User: The target is cobalamin biosynthesis protein CbiG from Betaproteobacteria: MAGGQGVVLGIGCDRNTPYATLAQAIDEALARLRASWGDVRAVASIDLKADEVAMQELQRQRGHIIHFYPAAWLAQVPVPNPSETVRKYTGTPSVSEAAALLVAGEVAQALTHAATDDAPAAAGVPQHRTPPGASVPVSPRSVSLPEPAPMSALLIEKHKLRGPDGRNATVSVARAGGMPQTLPETGHPA
The starting 65-residue minibinder is: MLEYYFKQMAKMGLSIEEIKRYAKRNPVFAYFIAKLIRAKYGADLSDDEVEEIFLKEVEKAKKAQ

This is the structural model for those sequences.
Amino acid sequence: MAGGQGVVLGIGCDRNTPYATLAQAIDEALARLRASWGDVRAVASIDLKADEVAMQELQRQRGHIIHFYPAAWLAQVPVPNPSETVRKYTGTPSVSEAAALLVAGEVAQALTHAATDDAPAAAGVPQHRTPPGASVPVSPRSVSLPEPAPMSALLIEKHKLRGPDGRNATVSVARAGGMPQTLPETGHPA
Amino acid sequence: MLEYYFKQMAKMGLSIEEIKRYAKRNPVFAYFIAKLIRAKYGADLSDDEVEEIFLKEVEKAKKAQ
Repeated sequence: MAGGQGVVLGIGCDRNTPYATLAQAIDEALARLRASWGDVRAVASIDLKADEVAMQELQRQRGHIIHFYPAAWLAQVPVPNPSETVRKYTGTPSVSEAAALLVAGEVAQALTHAATDDAPAAAGVPQHRTPPGASVPVSPRSVSLPEPAPMSALLIEKHKLRGPDGRNATVSVARAGGMPQTLPETGHPA
Repeated sequence: MLEYYFKQMAKMGLSIEEIKRYAKRNPVFAYFIAKLIRAKYGADLSDDEVEEIFLKEVEKAKKAQ
């Protein structure tokens, strides 16, 4: 929290959306917040888009490896703007909003882990205070759904840009580090 | 989808030391990957064992390119 206000991006796009459309959508969203790529702690999307050229180029251009989540995980995340059309094509009523909230939750978990132990960021202690029913699976066969940030963490619910070819990119922006609070706008720590 | 991430790291063309620095500068990604590795290879893996697996699998992915 101290010294560390940042954002996370949840992104979506139509099949074959050009990188330029995705990049411009992100630049516009960040500009609305007076933020830059230096403020971005993580980027996330749906696994169905992992091989899209725009996603691959974004990883190369920005050095962020995108966190790709399965549709089944995204579908469980409460979001302000669910869409049956998106569900029909992807298996989840939300991609960009849900991905932003899931990866915001992972940032919160990573920061909590770092704060309780000066362990490497790769250390996988399930958490400092594990809820009784939410332990990290001991089975090597599965990974459990990360705890998403609440909808109120969204700073931009959904920014959509349609390129000249009619293909869309969407960007959602969430506060990094979990739960938003009713705090002064000056970045005062909670 | 763990194999995807090994391939993406390999595509970055980073040396071993640069990969370690990337993980340090990207703690959310490192945390995310460590969870996936422990889920696949063993929940009780140490941090060193997780790192060893990660580096070995990235090197393997480099050779497959």
Where do they meet?

Model: The site centres on target Ile65 and the strand that follows it. Binder helices 1, 2 and 3 gather around that isoleucine, while helix 3 also reaches the target helix spanning Glu106 to His113 and a loop around Val143. All structures and effects on binding here are computed predictions, not measurements.

User: Does the M9F+Y22F+E59K mutant hold the target more tightly?

Model: Seemingly not; its predicted grip loosens. In binder helix 2, Tyr22 hydrogen-bonds to the backbone of target Gly63 and Ile65. Phe22 still touches Ile65 but lacks the hydroxyl for those bonds, which may contribute. Binder Phe9 meets Ile65 as methionine does, position 59 has no steady contact, and the pose shifts.

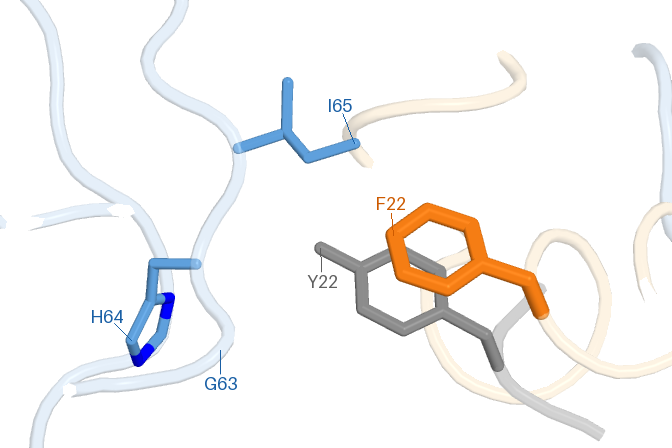
Y22F beside target Gly63, His64 and Ile65, with the old side chain gray, the new one orange and target residues blue. Throughout, dashed lines are the polar contacts of just the one model drawn; the text follows the consensus of the predictions, so the two can differ.

User: Is Y22F+A30Y+D47E a stronger or weaker binder than the parent sequence?

Model: Weaker, by prediction. Binder Phe22 again gives up the backbone bonds, and in the shifted pose binder Lys35 loses its salt bridge to target Glu106. The other replacements make no lasting contact, so Y22F is the likeliest suspect, though it is not isolated.

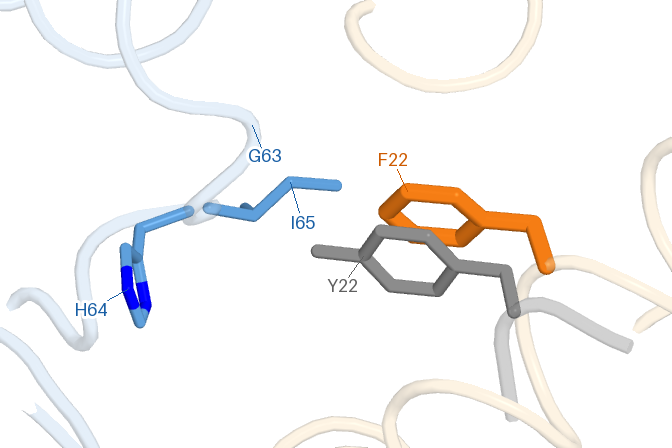
Y22F with target Gly63, His64 and Ile65.

User: Is the interaction likely to be reinforced by F29T+A43Y+D47L?

Model: No, it is predicted to be severely undermined. Of these binder residues, only Phe29 in helix 3 normally engages the target, at Ile65. Small, polar threonine might leave a gap there, but the mutant has no reliable pose from which to read contacts.

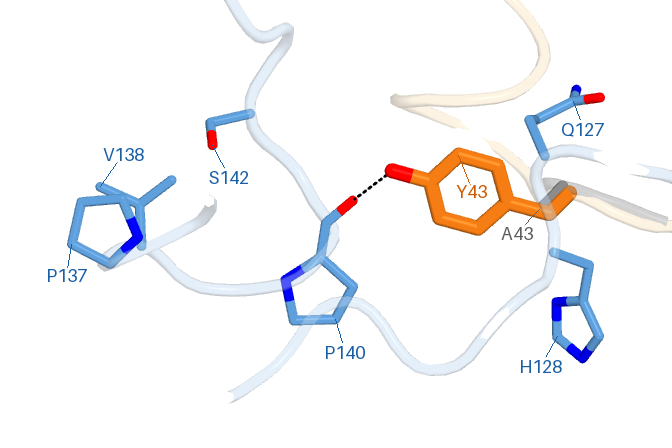
A43Y with target Gln127, His128, Pro137, Val138, Pro140 and Ser142.

User: Is N26H+F32Y harmful or helpful?

Model: Harmful, the predictions suggest. Phe32 in binder helix 3 rests against target His67 and Glu106, whereas the more polar Tyr32 keeps only Glu106. His26, in a binder loop, merely grazes the target. The pose moves and binder Met1 and Tyr4 each lose a contact, so the cost may be spread out.

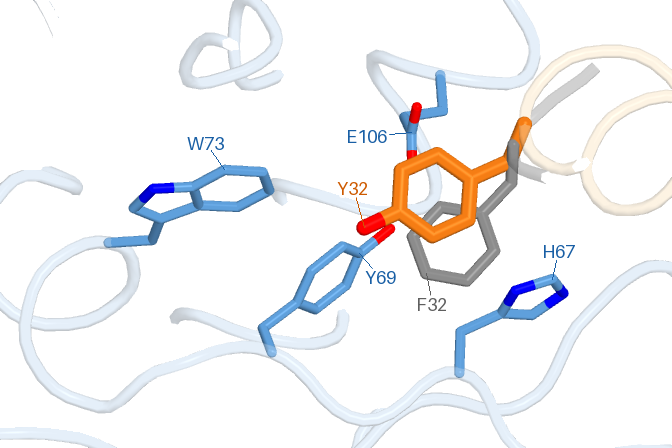
F32Y among target His67, Tyr69, Trp73 and Glu106.

User: Does K35R+A43E hold on more tightly?

Model: Seemingly yes; the predicted grip tightens, and this mutant becomes the parent sequence. In binder helix 3, Arg35 retains lysine's salt bridge with target Glu106 and adds hydrogen bonds to the backbone and side chain of target Ser144. Arginine's branched guanidinium group can serve several partners at once. That plausibly explains the gain, although binder Glu43, with no steady contact, could contribute.

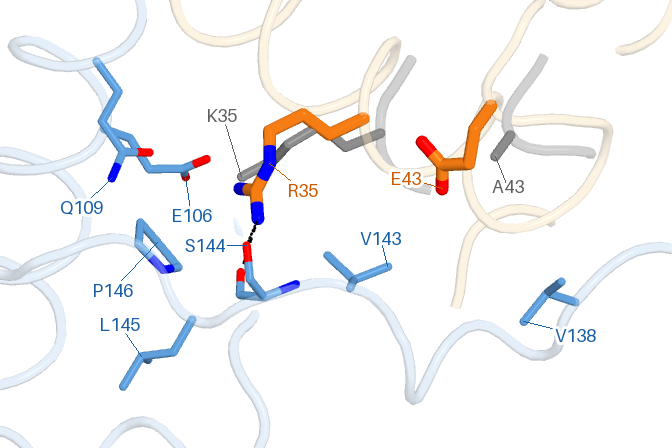
K35R+A43E with target residues including Glu106, Gln109, Val143 and Ser144.

User: Is P27G+L55I stronger or weaker than this parent sequence?

Model: Much weaker, as modelled. Binder Pro27 only brushes target Ala110, and Gly27 loses even that, while binder position 55 stays off the interface. Flexible glycine may destabilise the start of helix 3, which the contacts alone cannot establish.

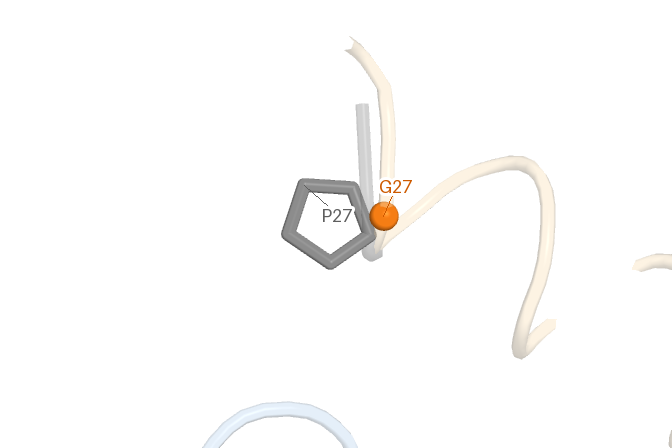
P27G, with no target residue near enough to draw.

User: Is N26H+F32Y+L55I likely to reinforce the interaction?

Model: No, it is expected to undermine it badly. This time binder Tyr32 keeps target His67 and Glu106 and adds Trp73, while binder Tyr22 loses its bond to target Gly63. Binder His26 remains marginal and Ile55 makes no steady contact. These changes do not explain so large a drop.

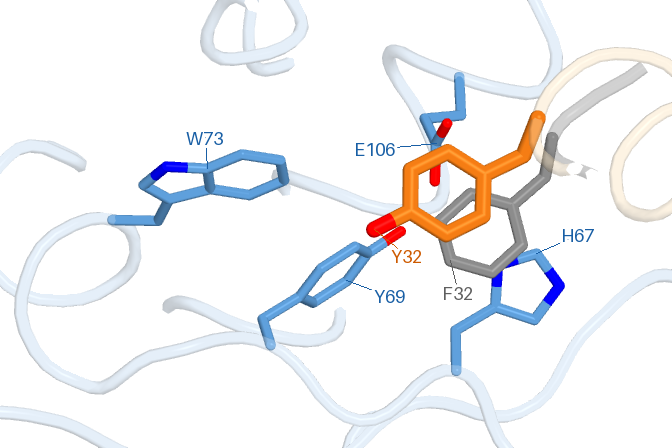
F32Y beside target His67, Tyr69, Trp73 and Glu106.

User: Is R21E+A23L+D48E harmful or helpful?

Model: Helpful, according to the predictions, and all three replacements join the parent sequence. Binder positions 21 and 23 in helix 2 and 48 in helix 4 have no stable target contact before or after. Any benefit is presumably indirect, perhaps through helix stability, internal packing or overall charge.

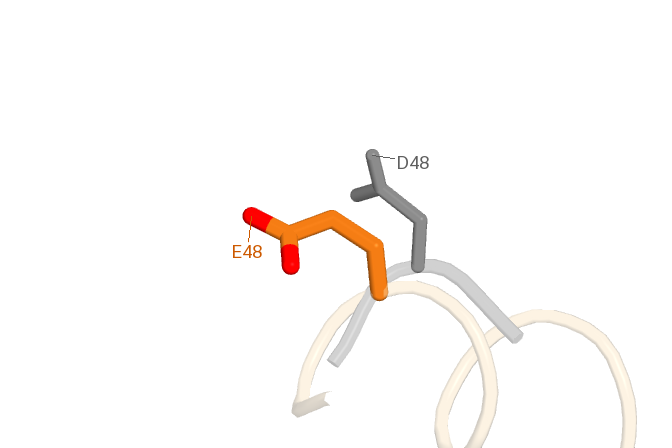
D48E, with no target residue close enough to show.

User: Does Y5E+K40R grip the target more tightly?

Model: Seemingly not; the computed grip loosens sharply. Tyr5 in binder helix 1 lies against target Ile65 and bonds to the backbone of Phe68. Glu5 keeps the bond but loses the packing, suggesting that the ring matters. Neighbouring binder Tyr4 also loses its hydrogen bonds, while position 40 stays out of contact.

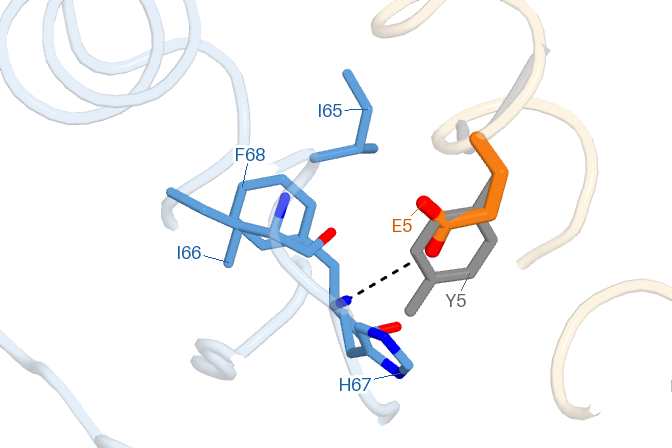
Y5E near target Ile65 through Phe68, with the old binder overlaid on the new pose.

User: Is Y4L+Y22E a stronger or weaker binder?

Model: Neither; it is predicted to be about on par with the parent sequence, which stays. Binder Leu4 keeps contact with target Ala50 and Phe68 and reaches target Asp47, but cannot make tyrosine's hydrogen bonds. Binder Glu22 loses the bonds to target Gly63 and Ile65. The pose shifts, bringing binder Lys11 into a salt bridge with target Asp51 and binder Met1 onto target Pro70 and Trp73, which may compensate.

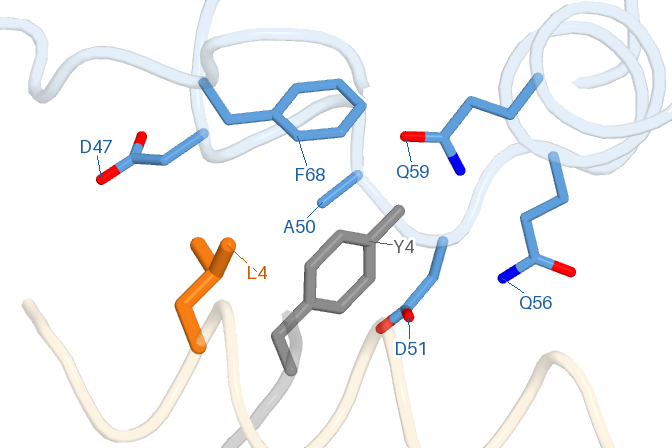
Y4L with target Asp47, Ala50, Asp51, Gln56, Gln59 and Phe68.

User: Is the interaction likely to be reinforced by Y4I+Y31S?

Model: No, a large loss is predicted. Binder Ile4 only skims target Ala50 and Phe68, without hydrogen bonds. In helix 3, binder Tyr31 spans target Gln109, Ala110 and His113, whereas Ser31 scarcely reaches Ala110. Removing rings from two separate patches probably costs too much packing, though their shares are unknown.

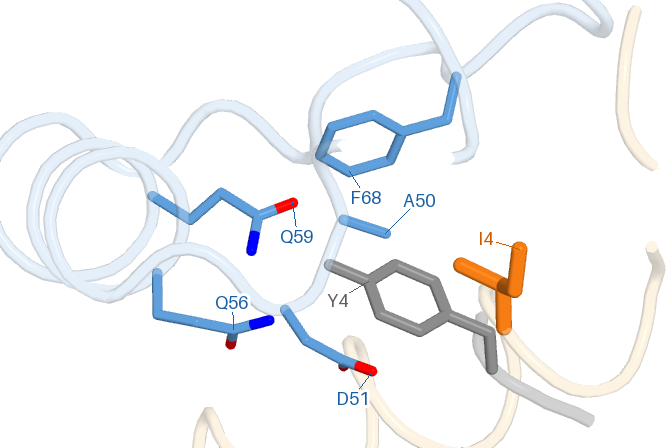
Y4I with target Ala50, Asp51, Gln56, Gln59 and Phe68.

User: Does E17K+F29I harm or help?

Model: It harms predicted binding greatly. Binder Ile29 still meets target Ile65 and adds His67, and binder position 17 is off the interface, so the contacts offer no explanation. Branched isoleucine may fit less well than a flat ring, or the charge reversal in helix 2 may matter.

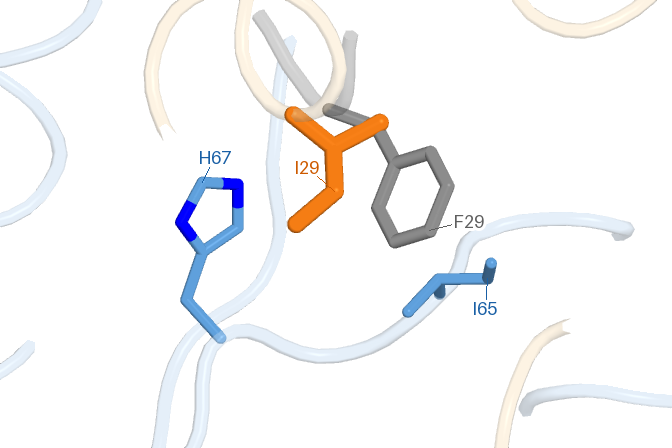
F29I beside target Ile65 and His67.

User: Does M9F+F29L hold on more tightly?

Model: Seemingly not; its modelled hold is far looser. Both new side chains still touch target Ile65, and Leu29 adds target His67, but binder Tyr4 loses its bond to target Ala50. The cluster around Ile65 may need particular shapes as well as hydrophobicity.

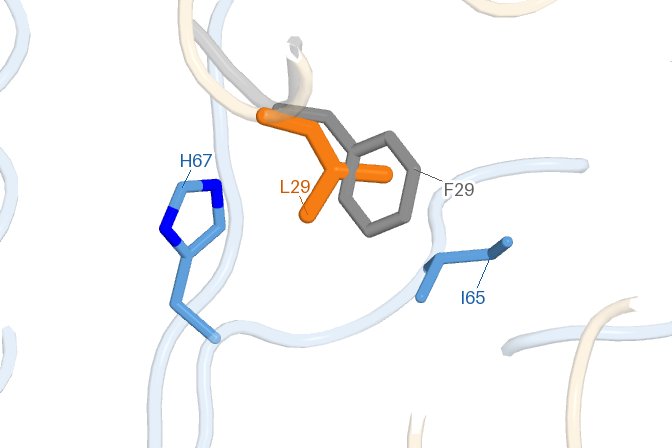
F29L beside target Ile65 and His67.

User: Is M9N+Y22Q+D47Q stronger or weaker than the parent sequence?

Model: Weaker, as computed. Binder Asn9 hardly reaches target Ile65, and binder Gln22 touches Gly63 and Ile65 without tyrosine's backbone bonds. The pose shifts and binder Tyr4 loses its hydrogen bonds. Replacing binder Asp47 removes a like charge near target Asp117, but any relief seems outweighed.

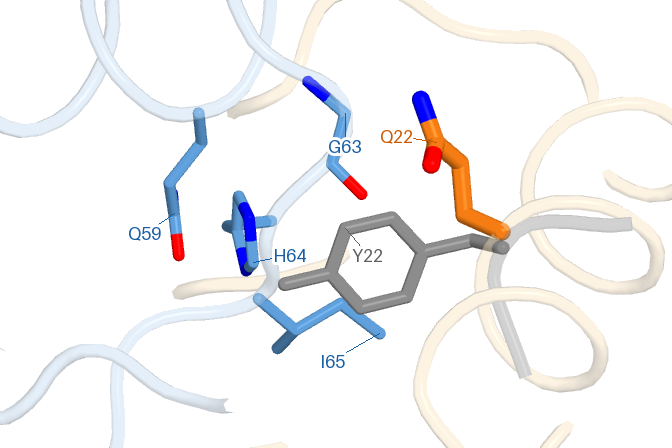
Y22Q near target Gln59, Gly63, His64 and Ile65, with the old binder overlaid on the new pose.

User: Is Q8M+F32L likely to reinforce the interaction?

Model: No, the prediction has it heavily undermined. Binder Met8 lies against target Gln59 and Ile65 but forfeits glutamine's hydrogen bond to target Gln56. Binder Leu32 keeps phenylalanine's partners. The binder also shifts and its Tyr4 loses bonds to target Ala50 and Gln56, so a disrupted polar network may be responsible.

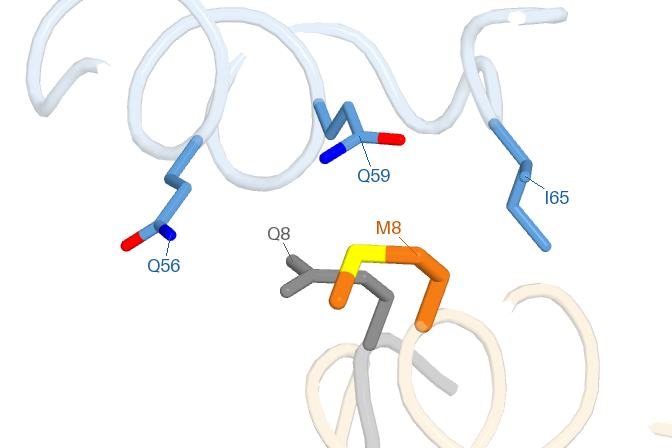
Q8M with target Gln56, Gln59 and Ile65.

User: Is Y5L+K11S harmful or helpful?

Model: Very harmful, by prediction. Binder Leu5 loses both the packing against target Ile65 and the bond to Phe68, and the pose changes. Binder position 11 only brushes target Gln56 either way, which points to Tyr5 as the likelier loss.

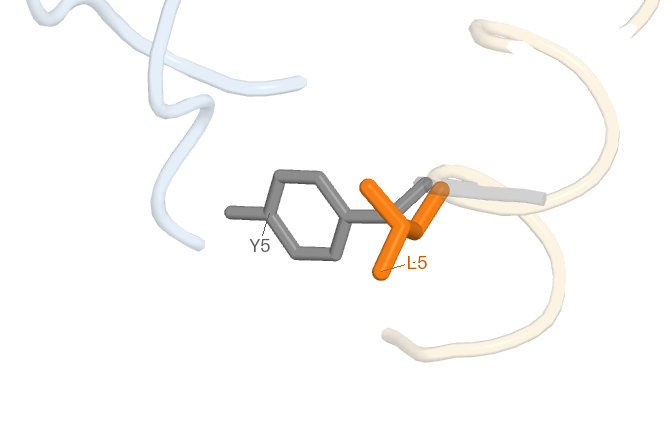
Y5L, with the old binder overlaid on the new pose and no target residue near enough to draw.

User: Does M9T+M12N hold the target more tightly?

Model: Seemingly not; the expected grip is far looser. Both methionines in binder helix 1 press against target Ile65, which their shorter, polar replacements hardly reach, probably leaving it poorly covered. Binder Tyr4 and Tyr22 also lose their bonds to target Ala50 and Gly63, respectively.

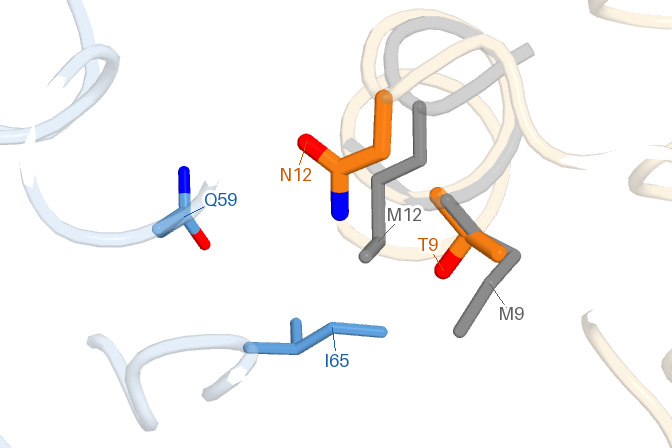
M9T+M12N near target Gln59 and Ile65, with the old binder overlaid on the new pose.

User: Which design comes out best overall?

Model: The one carrying R21E+A23L+K35R+A43E+D48E, which has a confidently modelled interface and is predicted to bind far better than the start: MLEYYFKQMAKMGLSIEEIKEYLKRNPVFAYFIARLIRAKYGEDLSDEEVEEIFLKEVEKAKKAQ

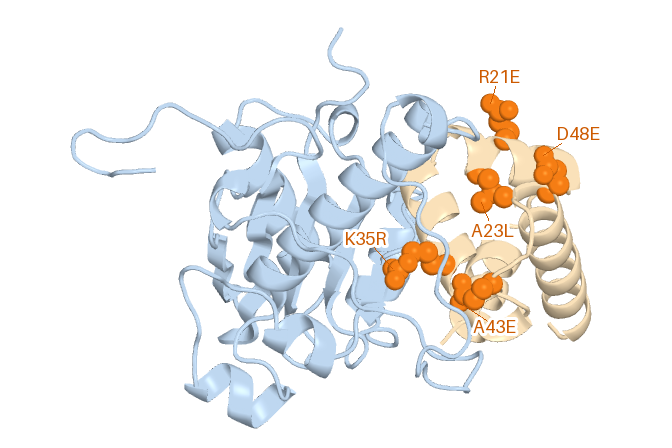
The final complex, with the target pale blue, the binder pale orange and side chains that differ from the start as orange spheres.

User: What does this target want from a binder?

Model: The predictions favor a hydrophobic surround for target Ile65, built from binder Tyr5, Met9, Met12 and Phe29: aromatic rings at 5 and 29, and long, flexible side chains at 9 and 12. Around it they favor hydrogen bonds, from binder Tyr4, Tyr5 and Tyr22 to the target backbone and from binder Gln8 to target Gln56. Tyr4 and Tyr22 are negotiable, since Y4L+Y22E breaks even in a shifted pose.

Along binder helix 3, they favor Tyr31 across the target helix, Phe32 against target His67 and Glu106, and Arg35 linking target Glu106 to Ser144. Positions outside the interface can matter too.

They disfavor mutants that put short polar residues around target Ile65, remove the rings at binder positions 5, 29, 31 or 32, add a hydroxyl at 32, or place glycine at 27. Because every mutant combines replacements, each of these preferences remains an inference.